Nanobody design against the copper chaperone PCu(A)C

Target, PCu(A)C from Pseudomonadota: MIRALARPALLGAALLATGLAGCGEAPVLRVDHAYVRLSAVKGNPSAAYFTVHGGPAATRLLSVTSPFVVKSELHASMQHNGAAMMMPERAIDVPAKAELTFAPGGRHAMFYDVNESVKPGGRIPLVFTFADNSRIEVTAPVIAAGDSAPKE

Starting nanobody, numbered sequentially along the chain: QVQLVESGGGLVQAGGSLRLSCTASGRTSSLYAVAWFRQAPGKERDRVSAIYLKVDLTWYHDSVKGRFTISRDNAKNTVYLQMNSLKPEDTAVYYCAALKKLKGFGVESYDYWGQGTQVTVSS

Predicted starting complex, target first:
């Protein structure tokens, strides 16, 4: 009588744990680790670096802008005849749940004519615009050309 | 939950100066930015200057750079626009606006608006 063994429920519980844990999360489109490296040479473009975390659906990053930057472009490395080249892109694909790092030597945003009020050691407001017209706003640290990238 | 009141508008001759004030009341401690916009008759409302309180940066439209200065007095919850070397082209209704959270730069992004104050620059 003690082995009435209503233990099929244990198997159901294990299946629920594996299924629900994987499906229950709601990823959120977000940006972190943003920073701007100012050019050492007046008139040369500066660069913005950051990480884009994809949300529940695929999208595209269309622009990274600031009220303190006259013009910005997205750049990505691509293969051309077996050589890597940095090429301007109108948009960068962001797959669902992806982690897309914009780092030196890879993808970045090129910033032209950064306002002189923006100094190393300061901060700059950035707006990330995506294909669904959603906007993500971050405040990014600003570093000089020779500085180490900010730690988290 | 934030109210903005402008003052200091009026009639002035070209080359003159005015100082606009924007006094905020209510839950002002969370404001990200305060900006001045202006609208001349038949024109769109344009941003003239902004102060980004959370990052301590100021922005000026090219048409006013060097002539206008935005500043703040946190103790009085007041933002000023000092307008020097005024031109007839500066004639407009000037609006103070406040931004709770950085979400953009234009008119559509600002959460709170004052009633506007008329500035008229005669030649």
């Amino acid at each position: 009588m003690i082995r009435a063994l209503a233990r099929p429920a244990l198997l159901g519980a294990a299946l629920l744990a594996t299924g629900l844990a994987g499906c229950g999360e709601a990823p959120v489109l977000r940006v972190d680790h943003a920073y701007v490296r100012l050019s050492a040479v007046k008139g040369n473009p500066s660069a913005a670096y950051f990480t884009v975390h994809g949300g529940p659906a695929a999208t595209r990053l269309l622009s990274v802008t600031s009220p303190f930057v006259v013009k910005s472009e997205l750049h990505a490395s691509m293969q051309h005849n077996g050589a890597a080249m940095m090429m301007p892109e109108r948009a960068i694909d962001v797959p669902a749940k992806a982690e897309l790092t914009f780092a030196p030597g890879g993808r970045h945003a090129m910033f032209y004519d950064v306002n002189e009020s923006v100094k190393p050691g300061g901060r700059i407001p950035l707006v990330f615009t995506f294909a669904d017209n959603s906007r993500i706003e971050v405040t990014a640290p600003v570093i000089a050309a020779g500085d180490s990238a900010p730690k988290e | 939950q934030v109210q903005l009141v402008e003052s200091g508008g009026g009639l002035v001759q070209a080359g003159g100066s005015l100082r606009l004030s924007c006094t905020a009341s209510g839950r002002t401690s969370s404001l990200y930015a305060v900006a001045w916009f202006r609208q001349a008759p038949g024109k769109e409302r344009d941003r003239v200057s902004a102060i980004y309180l959370k990052v301590d940066l100021t922005w000026y439209h090219d048409s006013v750079k060097g002539r206008f200065t935005i500043s703040r007095d946190n103790a009085k919850n007041t933002v000023y626009l000092q307008m020097n070397s005024l031109k007839p082209e500066d004639t407009a209704v000037y609006y103070c606006a406040a931004l709770k959270k950085l979400k953009g730069f234009g008119v559509e992004s600002y959460d709170y608006w004052g009633q506007g104050t008329q500035v008229t620059v005669s030649s």

All structures and outcomes here were predicted by computation, and none has been tested experimentally.

1. With Y52L/L57P, the nanobody was predicted to rank below the starting design. In CDR2, Tyr52 had rested against the target's loop residues Pro67 and Phe68, and Leu57 against Phe68. The variant could not be placed reliably. Losing an aromatic ring or constraining the backbone with proline could each have been responsible.

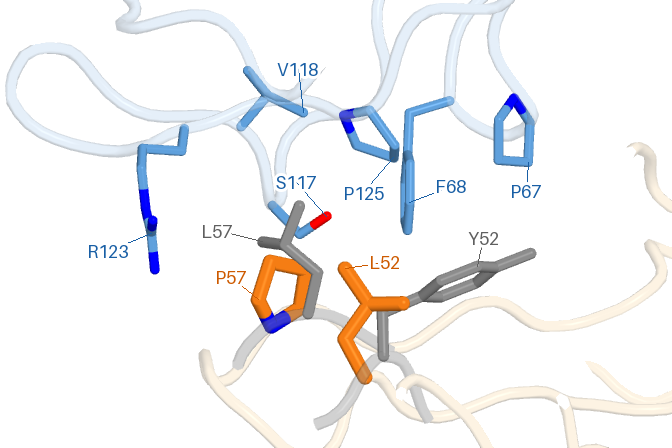
Y52L/L57P is laid onto the earlier pose near target Pro67 and Phe68, with old side chains gray, new ones orange and target residues blue. Only one of the repeated predictions is pictured each time, with dashes for its possible hydrogen bonds; the text counts only contacts that most of the models share.

2. When Y52F was introduced into the starting design, predicted binding was essentially unchanged. Phenylalanine met the target's Pro67 and Phe68 just as tyrosine had, suggesting that the hydroxyl contributed little. The starting design was retained.

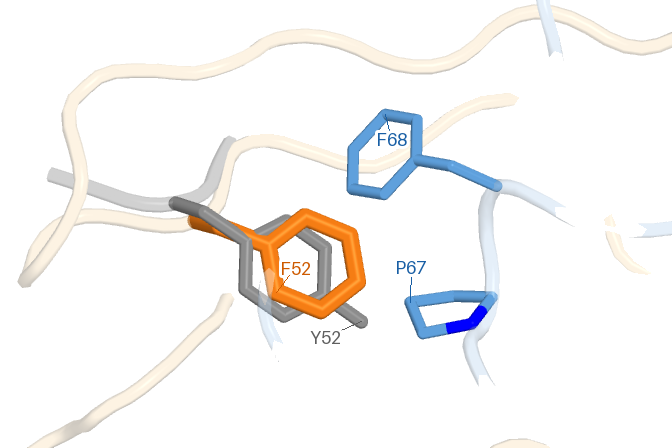
Y52F is shown with target Pro67 and Phe68.

3. For W59L, the prediction was better binding. Trp59 in CDR2 had touched the target's Phe68 and hydrogen-bonded to the backbone of Pro67. Leucine gave up that bond but lay against Pro67, Phe68 and Asn115, while the binder's Leu102 also reached Pro67. A smaller hydrophobic group may have fitted these loops more comfortably. This became the best design so far.

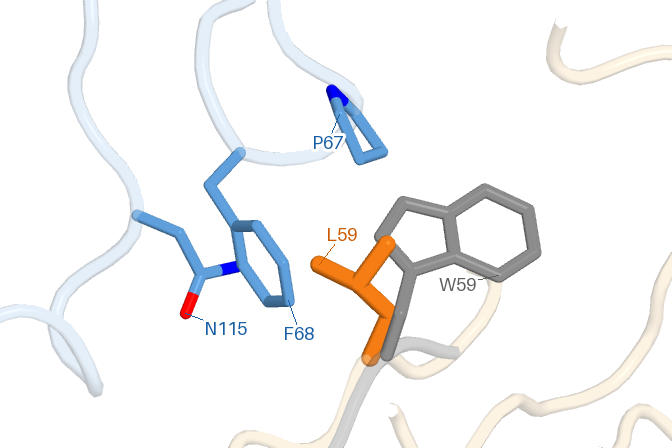
W59L is shown with target Pro67, Phe68 and Asn115.

4. L57Q merited a look because it greatly impaired predicted binding. The binder's Leu57 had lain against the target's Phe68 and Ser117, and with glutamine no dependable binding arrangement emerged. A polar amide was probably a poor replacement for hydrocarbon beside the phenyl ring. Leucine stayed.

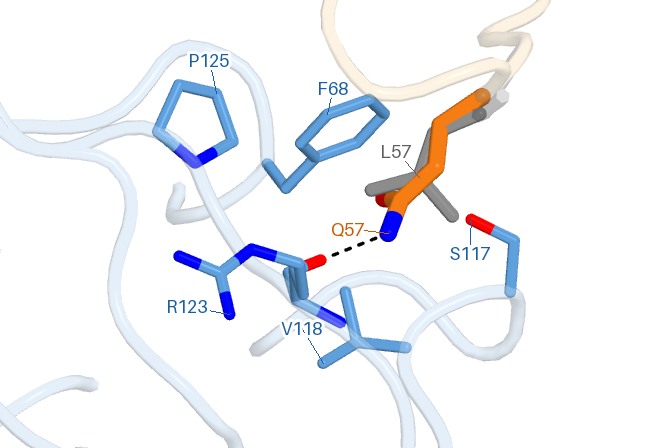
L57Q is shown with target Phe68, Ser117 and their neighbors.

5. With Y32W, the nanobody was predicted to rank far above the best design so far. Tyr32 in CDR1 had only grazed the target's strand residues Pro125, Glu137 and Thr139. Tryptophan settled against all three and hydrogen-bonded to Glu137, suggesting that its broad ring and NH donor suited this partly polar surface. The binder's Val55 gained contacts with Arg123 and Ile124, and Leu57 with Val118, although Leu102 left Pro67. The substitution was carried forward.

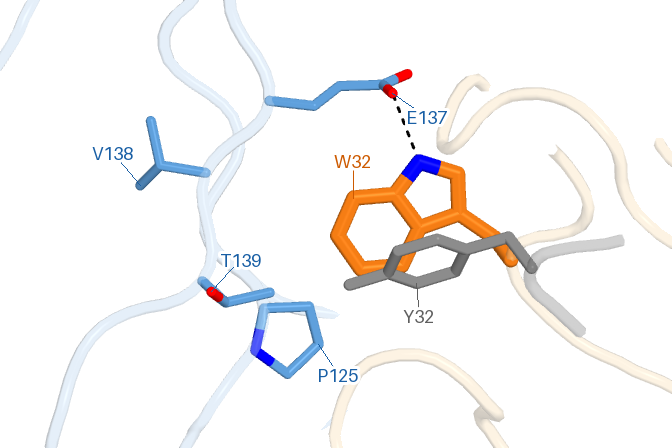
Y32W is shown with target Pro125, Glu137, Val138 and Thr139.

6. When V55I was introduced into the best design so far, predicted binding was greatly weakened. Val55 in CDR2 had fitted against the target's Arg123, Ile124, Pro125 and Thr139, but isoleucine kept only Ile124 and Pro125. The binder's Leu57 also lost Val118, while Leu102 gained Pro125. One extra carbon apparently disturbed a close fit, and valine was retained.

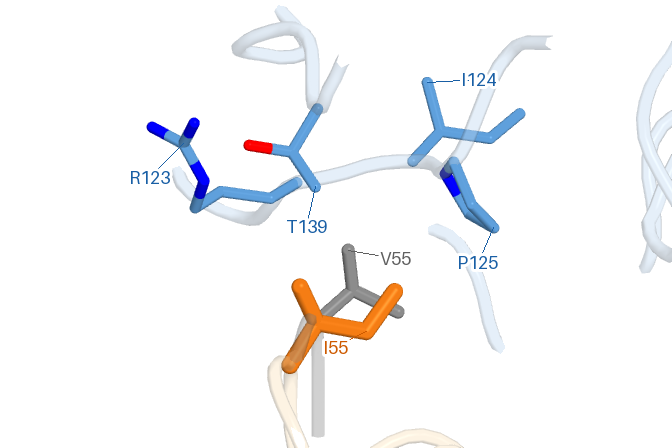
V55I is shown with target Arg123, Ile124, Pro125 and Thr139.

7. For W32Q, the prediction was far worse binding. Where the binder's Trp32 had covered the target's Pro125, Glu137 and Thr139, glutamine made no lasting contact. The binder's Val55 also lost Thr139, though Leu102 gained Pro125. Since glutamine can also donate hydrogen bonds, the size and shape of the indole ring probably mattered. Tryptophan stayed.

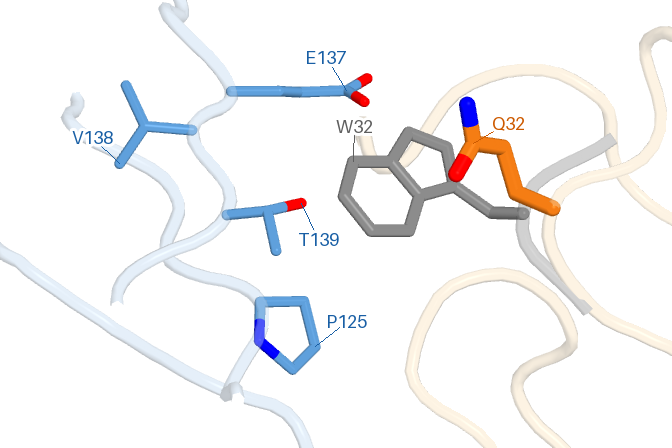
W32Q is shown with target Pro125, Glu137, Val138 and Thr139.

8. L57D/L59Q was of interest because it severely impaired predicted binding. Both binder leucines had touched the target's Phe68, with Leu57 also reaching Ser117 and Val118, and Leu59 reaching Asn115. The variant docked differently, with Asp57 against Pro67 and Gln59 only brushing Arg135 and Glu137. Making both positions polar probably removed a hydrophobic anchor, and the pair was discarded.

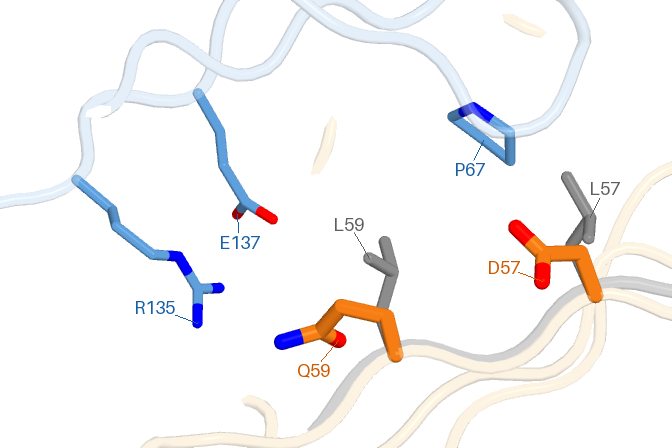
L57D/L59Q is shown with target Pro67, Arg135 and Glu137, with the old binder laid onto the new pose.

9. With V55Y/L59Y, the nanobody was expected to rank far below the best design so far. The binder's Val55 had sat on the target's strands around Pro125, and Leu59 against Phe68 and Asn115. With tyrosine at both positions, the placement became uncertain. Crowding was plausible at either site, but neither substitution could be blamed alone. Neither was kept.

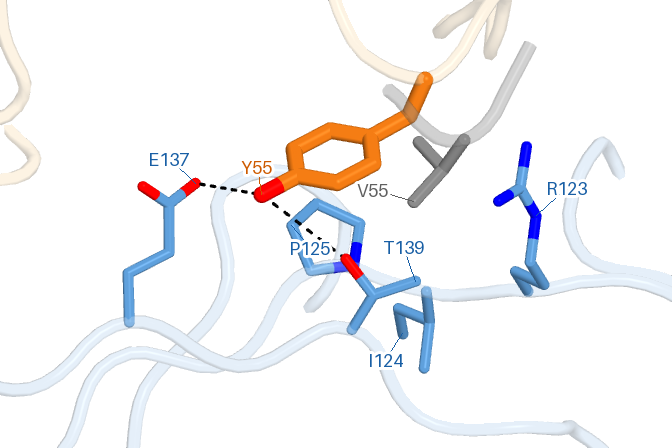
V55Y is shown with target Arg123, Ile124, Pro125, Glu137 and Thr139.

10. When V55K was introduced, predicted binding was sharply weakened. The snug contacts of the binder's Val55 gave way to a complex that could not be modelled with confidence. Lysine was probably too long for the site, and its positive charge may have been unwelcome near the target's Arg123. Valine stayed.

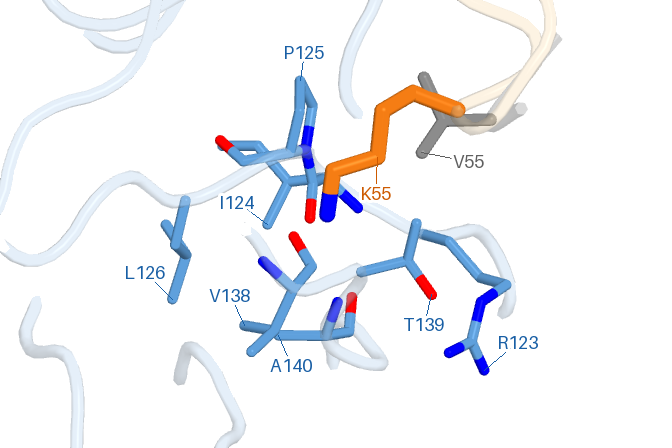
V55K is laid onto the earlier pose near target Arg123, Ile124, Pro125 and Thr139.

11. For V55Q, the prediction was worse binding. Like valine, the binder's Gln55 touched the target's Arg123, Ile124 and Pro125, and it now met Thr139 through a hydrogen bond. However, the binder's Trp32 lost Thr139, and its Thr58 lost a backbone hydrogen bond to the target's Ser117. The new bond may have softened the cost of a larger side chain, but it did not repay it. Valine was again retained.

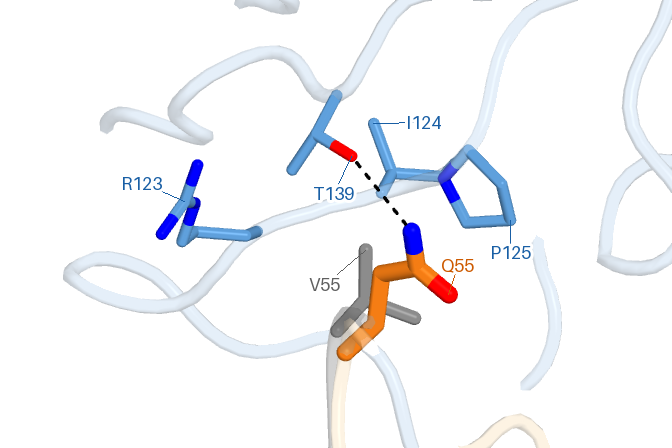
V55Q is shown with target Arg123, Ile124, Pro125 and Thr139.

12. L59G deserved attention because it greatly reduced predicted binding. Glycine removed the binder side chain that had touched the target's Phe68 and Asn115, and no reliable complex was found. Although shrinking tryptophan to leucine had helped, the position evidently still needed some nonpolar bulk, and glycine may also have loosened the backbone. Leucine stayed.

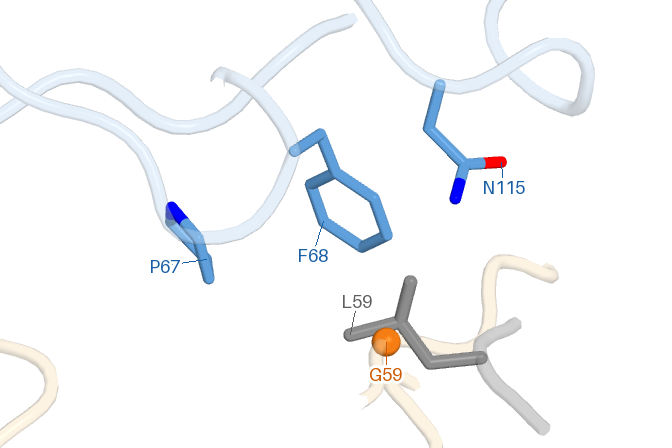
L59G is shown with target Pro67, Phe68 and Asn115.

13. With K101H/L102R, the nanobody was predicted to rank far below the best design so far. In CDR3, Lys101 had only skimmed the target's Glu137, whereas Leu102 had lain against Val127 and Glu137 and made backbone hydrogen bonds to Arg135 and Glu137. The variant had no convincing placement. The more extensive contacts of Leu102 made its loss the likelier cause, though the pair could not establish this. Both substitutions were dropped.

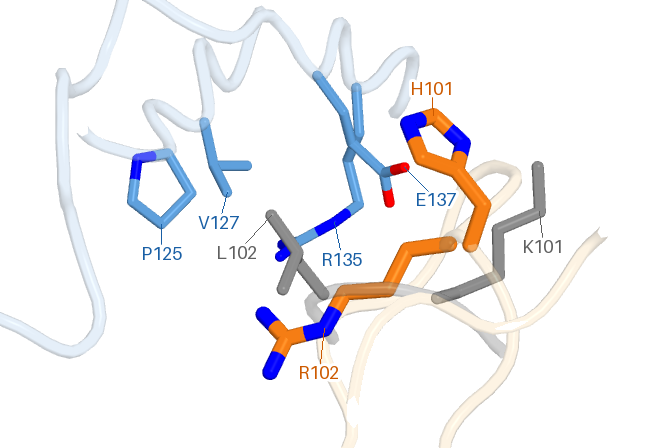
K101H/L102R is laid onto the earlier pose near target Pro125, Val127, Arg135 and Glu137.

14. When Y52G/L59M was introduced, predicted binding was greatly weakened. The binder's Tyr52 had covered the target's Pro67 and Phe68, with Leu59 alongside at Phe68 and Asn115, and the variant's position could not be resolved. Methionine preserved hydrophobic character, so removal of the ring at 52 was the more obvious suspect, but neither change was tried alone. The pair was not kept.

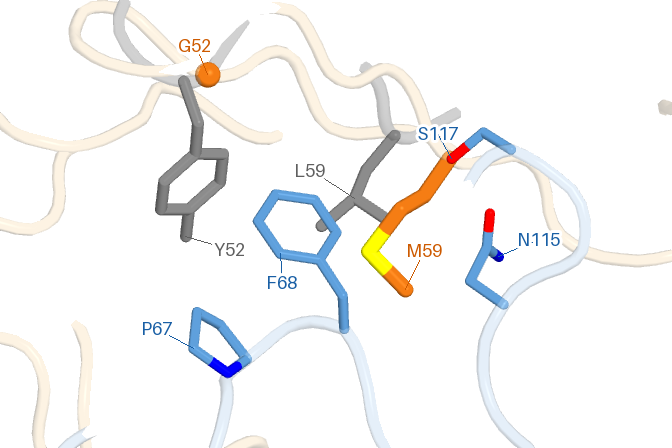
Y52G/L59M is shown with target Pro67, Phe68, Asn115 and Ser117.

15. For Y52F/K101R, the prediction was better binding. The binder's Phe52 kept tyrosine's contacts with the target's Pro67 and Phe68, and Arg101, like lysine, scarcely reached Glu137. The contacts therefore did not explain the gain. Y52F alone had made no real difference, but in an earlier background, so the credit could not safely go to K101R. Both were carried forward.

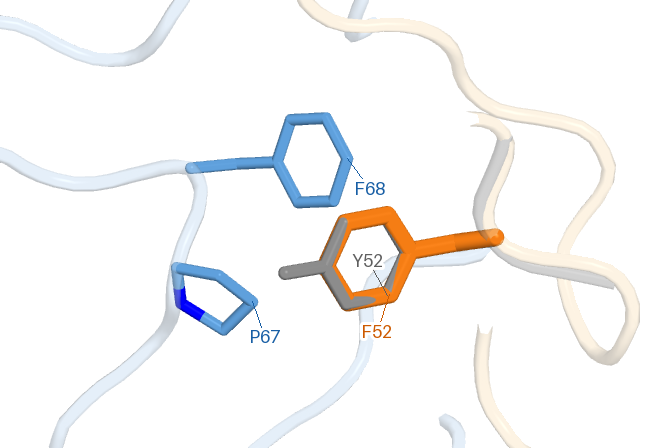
Y52F is shown with target Pro67 and Phe68.

16. F105A/V107A merited a look because it improved predicted binding. In CDR3, Phe105 had touched the target's Ser66 and Pro67, while Val107 had made no persistent contact. Neither alanine engaged the target steadily, so the gain came despite lost contacts and was not explained by them. Smaller side chains may have let the loop settle more easily. The pair joined the best design so far.

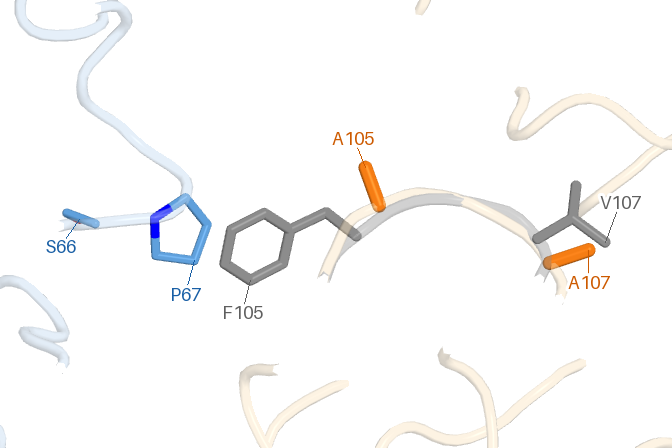
F105A/V107A is shown with target Ser66 and Pro67.

17. With L102K, the nanobody was expected to rank far below the best design so far. The binder's Leu102 had combined contacts at the target's Val127 and Glu137 with backbone hydrogen bonds to Arg135 and Glu137. Lysine left no trustworthy binding arrangement, even with the acidic Glu137 nearby. Leucine's nonpolar contact probably helped hold the backbone in place, which would also fit the earlier result with arginine. Leucine stayed.

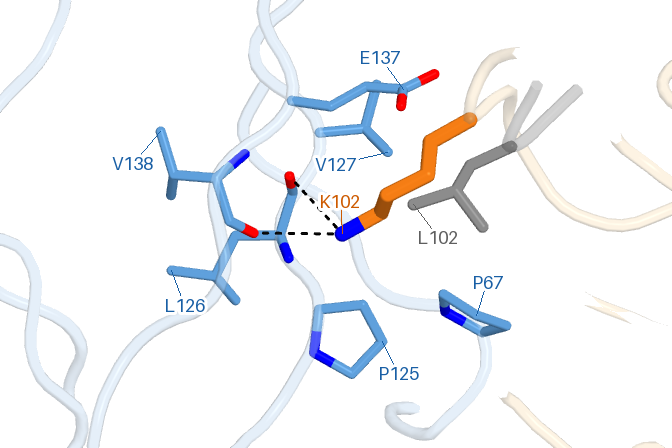
L102K is laid onto the earlier pose near target Pro125, Val127 and Glu137.

The best design overall was variant 16, carrying Y32W/Y52F/W59L/K101R/F105A/V107A. It was predicted to bind far better than the starting nanobody, with a confidently modelled interface.

Final nanobody: QVQLVESGGGLVQAGGSLRLSCTASGRTSSLWAVAWFRQAPGKERDRVSAIFLKVDLTLYHDSVKGRFTISRDNAKNTVYLQMNSLKPEDTAVYYCAALKRLKGAGAESYDYWGQGTQVTVSS

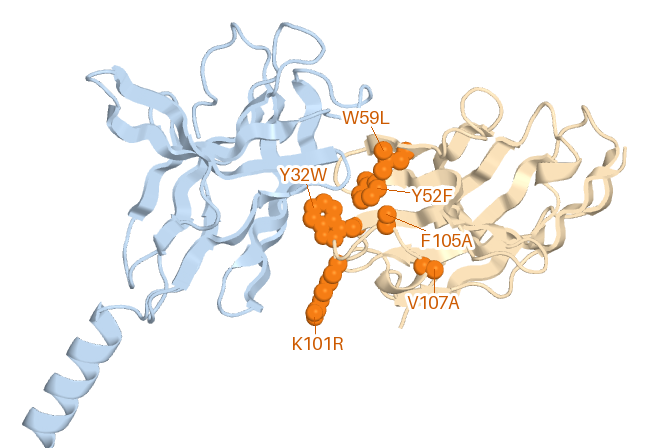
The final complex is shown with the target pale blue, the binder pale orange and side chains that differ from the start as orange spheres.

The predictions favored a binder that covered two patches of this target with well-fitted, mostly hydrophobic side chains. On the strands, they favored tryptophan at binder position 32, spanning the target's Pro125, Glu137 and Thr139 and hydrogen-bonding to Glu137. Position 55 needed the compact valine against Arg123, Ile124, Pro125 and Thr139, and position 102 did best with leucine against Val127 and its backbone bonded to Arg135 and Glu137. On the loops, they favored an aromatic ring at binder position 52 against the target's Pro67 and Phe68, with leucines at 57 and 59 sharing Phe68 and reaching Ser117 and Asn115, respectively.

They disfavored larger side chains at binder position 55, polar ones at 57, positively charged ones at 102, glutamine at 32 and glycine at 59, where leucine was also preferred to tryptophan. Arg101, Ala105 and Ala107 arrived in favorable pairs but made little or no contact with the target, so their individual value remained uncertain.